Interviewer: What surface does this minibinder cover?

Designer: A patch of helix, strand and loop on a DUF3168 domain-containing protein from Streptosporangiales. Every structure and binding effect here is a computer prediction, with nothing measured.

Interviewer: The target sequence is: MPVAAARPHTDAVVSMGTSAGLLIGRGKPPEGAGWQGEPGASTFEAYVALFPMTGDVDADLGDPAHYFDYGCQFTCVAATQEGAEAVSDAIKATFVNAKLIIPGRASYRGQLQVDRPASRDDRTAPPLHYAVLQITWRTQPA

The 70-residue starting binder is: SKNLTEAQMRRIAREILGSHRRYAAAAGGPDATVEEYMLTPMFKASYSAMMEENGITLDDAREIVARYQQ

Each design is made from the best so far, the incumbent, and compared with it. What happens with the binder swaps M42V and Y47N?

Designer: Both sit in helix 3. Met42 rests against the target's Leu22, Ala46, Tyr47 and Val87, while the binder's own Tyr47 touches target Thr43. The design ranks worse. It has no reliable bound arrangement; valine may be too short to replace methionine, but either swap could be responsible.

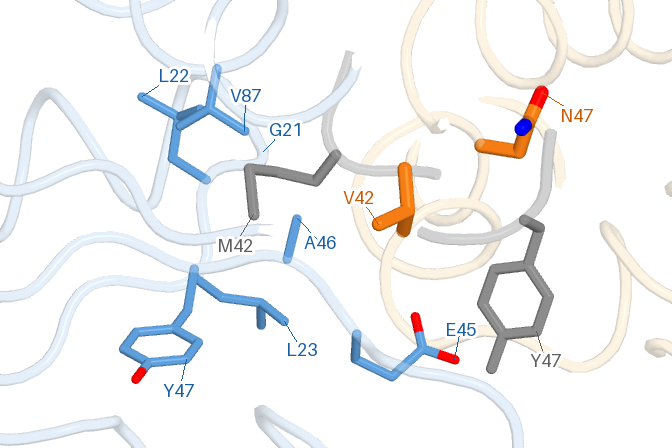
M42V and Y47N near target Leu22, Ala46 and Val87, with old side chains gray, new ones orange and target residues blue. In every panel, a dashed line is a polar contact in that particular model; the text follows the consensus of the predictions, so the two can differ.

Interviewer: What about Y47H alone?

Designer: This replaces the same tyrosine beside target Thr43. The design ranks better and becomes the incumbent. Histidine still lies against Thr43 and adds a hydrogen bond, so a smaller polar ring probably suits that hydroxyl. The binder also shifts, gaining and losing contacts elsewhere, which may contribute.

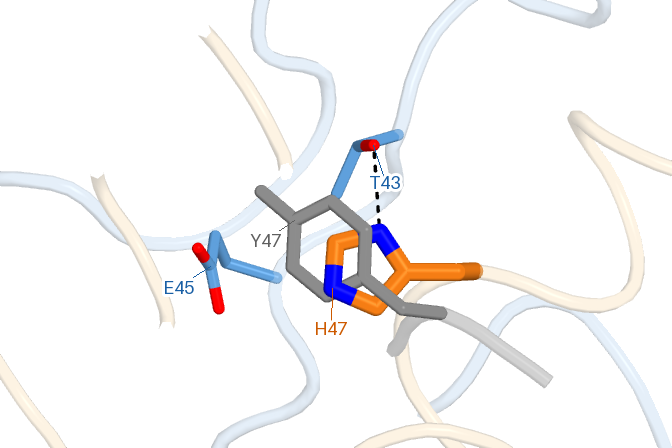
Y47H beside target Thr43 and Glu45.

Interviewer: And S48I, next door?

Designer: Ser48, in helix 3, has no lasting contact with the target. With isoleucine the binder is predicted to bind better, and the swap stays. Ile48 meets target Glu82, plausibly covering the nonpolar stretch of its side chain. The binder moves again: its Arg22 and Tyr23 gain hydrogen bonds to target Gln36 and the Gly21 backbone, respectively, while its Glu15 loses its hold on target Thr43.

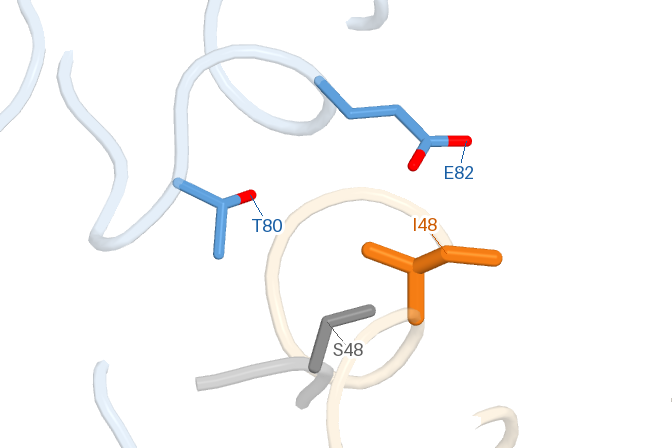
S48I with target Thr80 and Glu82.

Interviewer: How does R22H fare?

Designer: Arg22, in helix 1, touches target Gly32 and Gln36, hydrogen-bonds to Gln36 and forms a salt bridge with Glu45. This design ranks far worse. Its placement on the target is uncertain, but histidine is shorter and mostly neutral, so it probably cannot supply the same reach or charge.

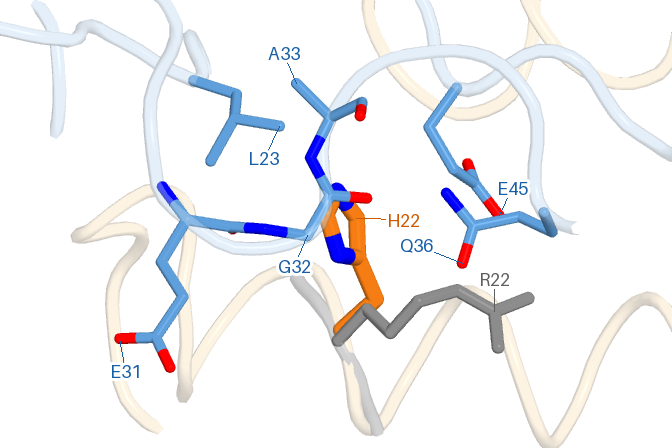
R22H laid onto the incumbent's pose, near target Gly32, Gln36 and Glu45.

Interviewer: What do G29A and E52R do together?

Designer: Gly29 sits in a binder loop without a steady target partner, and Glu52, in helix 3, lies near the like-charged target Glu82. The pair ranks better, and both carry forward. Arg52 forms a salt bridge with Glu82, while Ala29 still has no partner. Turning repulsion into attraction is the likely explanation, though neither swap appears alone.

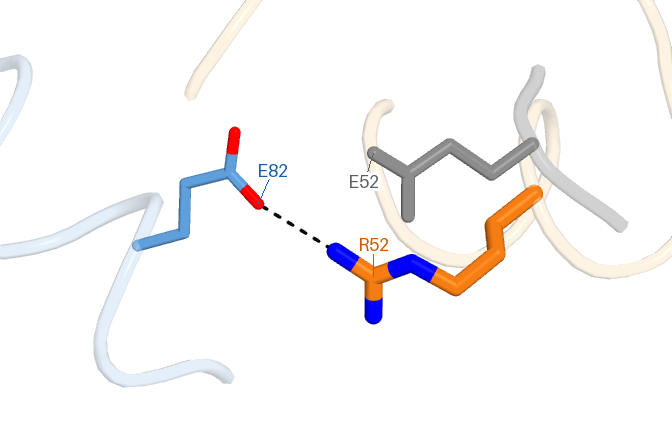
E52R beside target Glu82.

Interviewer: What about A45H?

Designer: Ala45, in helix 3, sits against Gly83 in a target helix. Predicted binding is far worse. No dependable pose emerges, but alanine facing glycine lets helices approach closely, and a histidine ring probably does not fit between them.

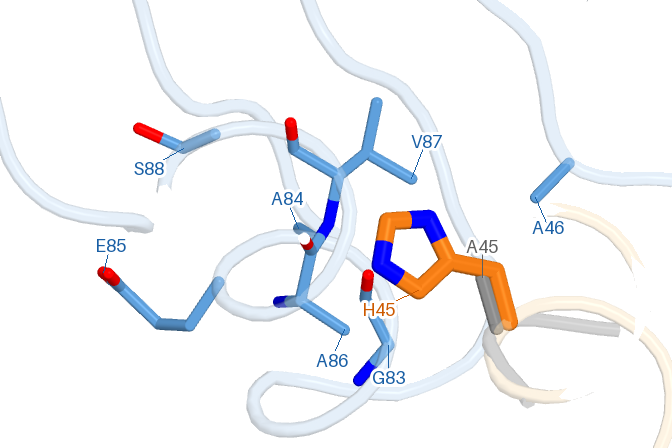
A45H overlaid on the incumbent's pose, near target Gly83, Ala86 and Val87.

Interviewer: And M42I with S46I?

Designer: Met42 now touches target Leu23 along with its earlier partners. Ser46, a helical turn away, hydrogen-bonds to target Glu45 and the backbone of Phe44 and Ala46. The result ranks far worse and cannot be placed with confidence. Isoleucine lacks serine's hydroxyl and branches close to the backbone, unlike methionine, so lost hydrogen bonds and poor fit may both matter.

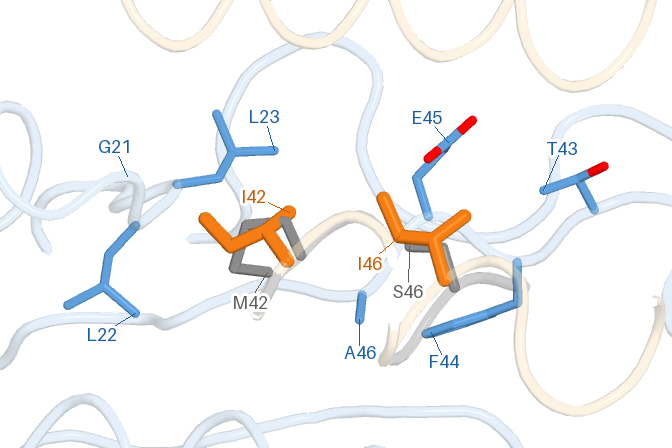
M42I and S46I laid onto the incumbent's pose, near target Leu22, Leu23, Phe44, Glu45 and Ala46.

Interviewer: What comes of T40Y?

Designer: Thr40, in the loop before helix 3, lies against target Gly21. The tyrosine version is predicted to bind far worse. There is no trustworthy pose to inspect, though a large ring may crowd a spot so near the target's backbone.

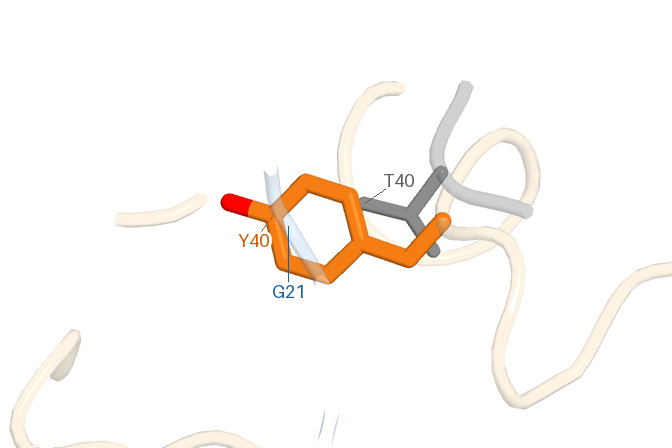
T40Y superimposed on the incumbent's pose beside target Gly21.

Interviewer: How about Y23N and I48Y?

Designer: Tyr23, in helix 1, touches target Gly21, and Ile48 rests on target Thr80 and Glu82. Together the swaps rank worse. Asn23 hydrogen-bonds to target Glu45, but Tyr48 finds no stable contact. The new bond apparently does not make up for the lost packing.

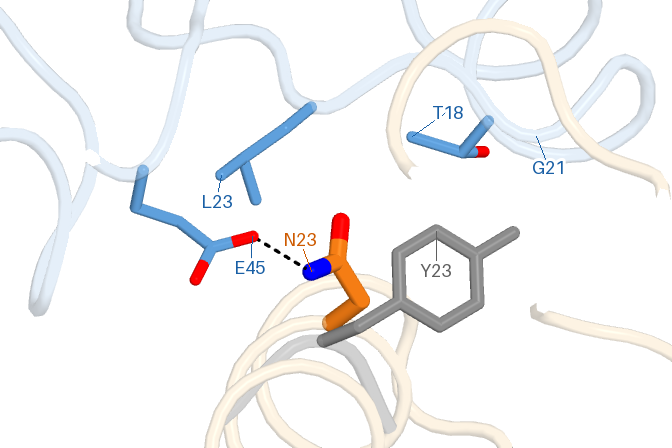
Y23N among target Gly21, Leu23 and Glu45.

Interviewer: And A27T with I48F?

Designer: Ala27, in helix 1, only grazes target Thr18 and Leu23, while Ile48 has its Thr80 and Glu82 contacts. This combination ranks far worse. Thr27 settles against target Thr18 and Gly21, and contacts with Thr43 grow, but Phe48 hardly reaches Glu82 and binder Arg22 loses its salt bridge. Those losses may outweigh the gains, though neither swap can be singled out.

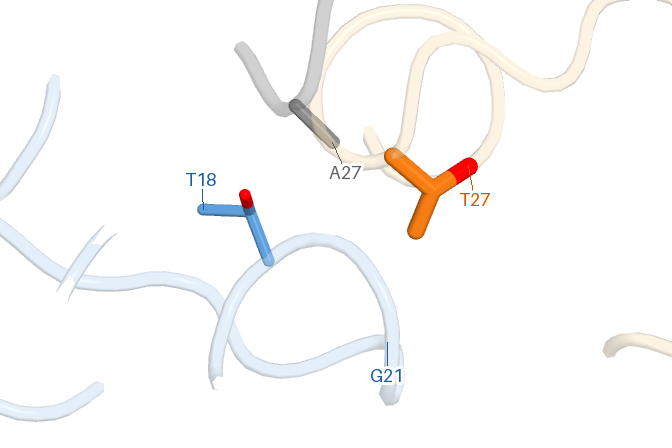
A27T next to target Thr18 and Gly21.

Interviewer: What if M42I comes with H47Q?

Designer: Met42 spans the target patch from Leu22 and Leu23 to Ala46, Tyr47 and Val87, whereas binder His47 by now just brushes target Thr43. The design is predicted to bind far worse. Ile42 keeps only the leucines, and Gln47 is as marginal as histidine. That suggests lost reach at position 42, without isolating it.

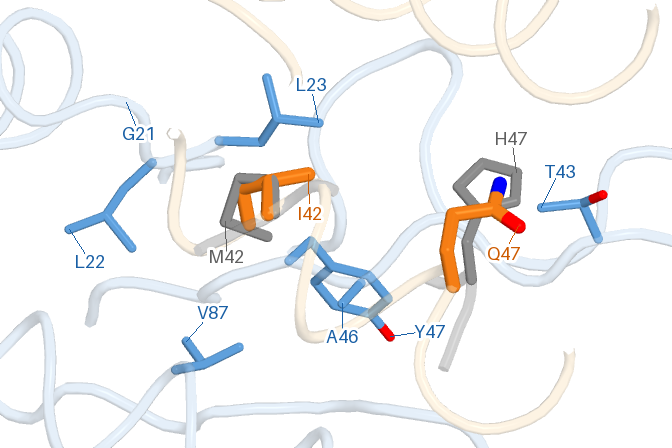
M42I and H47Q with target Leu22, Leu23, Thr43 and Val87.

Interviewer: Where do K44M and A49V land?

Designer: Both are in helix 3, where Lys44 leans on target Ala86 and Ala49 skims target Thr80. They rank far worse than the incumbent. Val49 makes fuller contact with Thr80, while Met44 has no steady partner. Losing Ala86 could matter, as could valine's weaker preference for helices, but the contacts do not readily explain so large a drop.

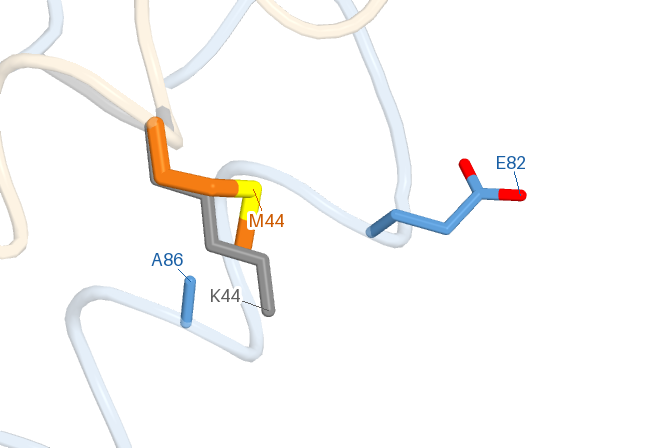
K44M near target Glu82 and Ala86.

Interviewer: What about E15S plus M42Q?

Designer: Glu15, in helix 1, scarcely meets target Thr43, and Met42 occupies its largely nonpolar patch. The pair ranks worse. Ser15 hydrogen-bonds to Thr43. Gln42 bonds to the backbone of target Leu23 and Ala46, but packs only against Leu23. Glutamine has roughly methionine's length, yet its polar tip is probably a poorer match for this surface.

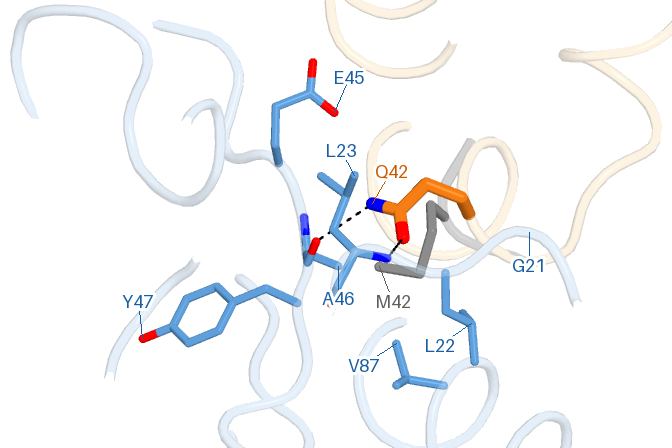
M42Q among target Leu22, Leu23, Ala46 and Val87.

Interviewer: And K44E alone?

Designer: This reverses the charge of the lysine lying on target Ala86. The ranking is essentially unchanged, so the incumbent keeps Lys44. Glu44 touches Ala86 too, suggesting that this contact depends on the side chain's carbon stem more than its charge.

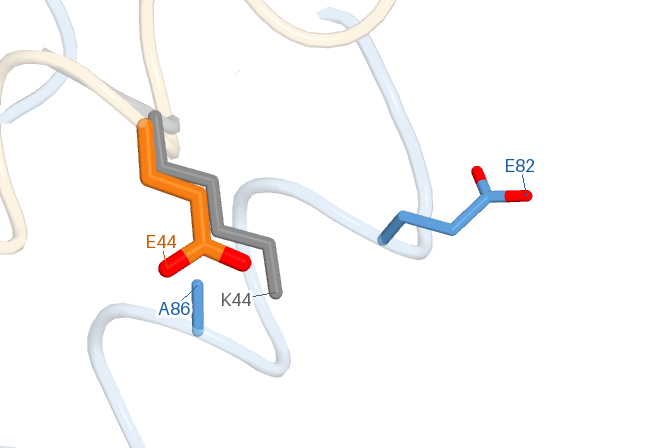
K44E with target Glu82 and Ala86.

Interviewer: What does R22K do?

Designer: Arg22 touches and hydrogen-bonds to target Gln36 and pairs with target Glu45. With lysine, the design is predicted to bind far worse. Lys22 preserves the Gln36 interactions but lacks the salt bridge. Positive charge alone seems insufficient; arginine's longer side chain and broad tip can probably serve both partners at once.

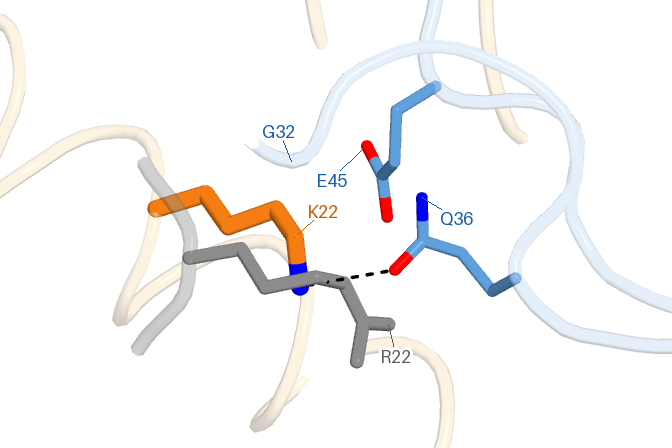
R22K near target Gly32, Gln36 and Glu45.

Interviewer: How do E15I and A26I fare?

Designer: Both lie in helix 1, with Glu15 at the fringe of target Thr43 and Ala26 against target Leu23. The design ranks better and becomes the incumbent. Ile15 remains peripheral, while Ile26 keeps Leu23 and extends to Pro30, Gly32 and Ala33 in a target loop. Filling that space with a larger nonpolar side chain is the likely benefit, although the swaps are not separated.

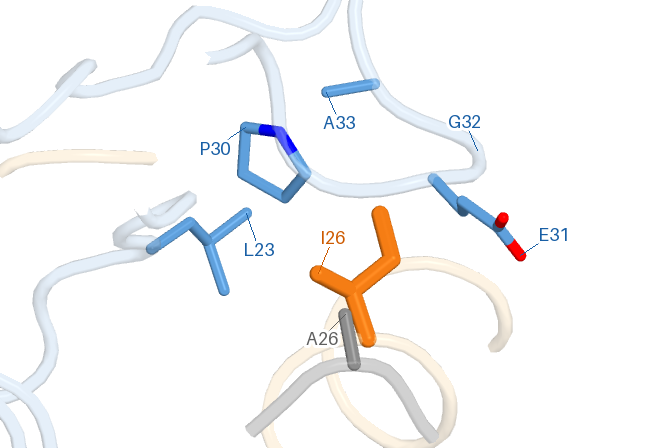
A26I with target Leu23, Pro30, Gly32 and Ala33.

Interviewer: Which design is best overall?

Designer: That one, carrying E15I, A26I, G29A, Y47H, S48I and E52R. It ranks far better than the start, and its interface is predicted with confidence.

Its sequence is: SKNLTEAQMRRIARIILGSHRRYAAIAGAPDATVEEYMLTPMFKASHIAMMRENGITLDDAREIVARYQQ

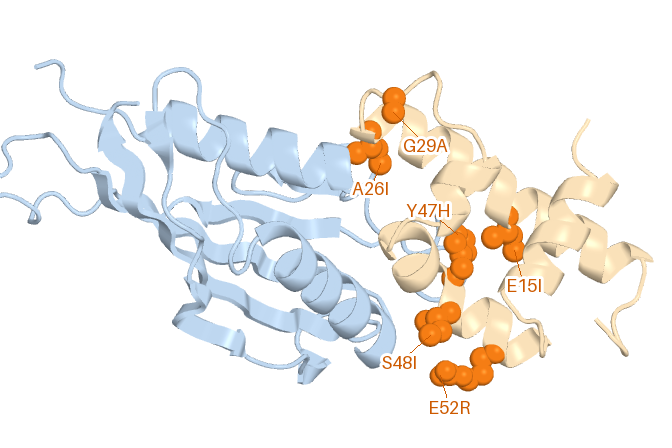
The whole final complex, with the target pale blue, the binder pale orange and side chains that differ from the start as orange spheres.

Interviewer: So what does this target want from a binder?

Designer: On helix 1, the predictions favor Arg22 linking target Gln36 and Glu45, with binder Ser19 also bonding to Glu45. Beside them, Tyr23 covers target Gly21 and Leu23, and a sizeable nonpolar residue such as Ile26 appears to suit the loop around target Pro30.

On helix 3, they favor long, flexible Met42 against target Leu22, Leu23, Ala46 and Val87, though its replacements all come with another swap. They also favor small Ala45 opposite target Gly83 and, probably, Ser46 for hydrogen bonds to target Glu45 and the nearby backbone. Histidine is preferred to tyrosine at binder position 47, although its contact fades in later designs. Target Glu82 is best met by packing from Ile48 and, apparently, positive charge from Arg52. Binder position 44 accepts either charge.

The predictions argue against histidine or lysine at binder position 22, and against bulky rings at 40 and 45, which face target glycines. Less certainly, because the evidence comes from paired swaps, they disfavor branched or polar residues at 42, isoleucine at 46, aromatic rings at 48 and a negative charge at 52.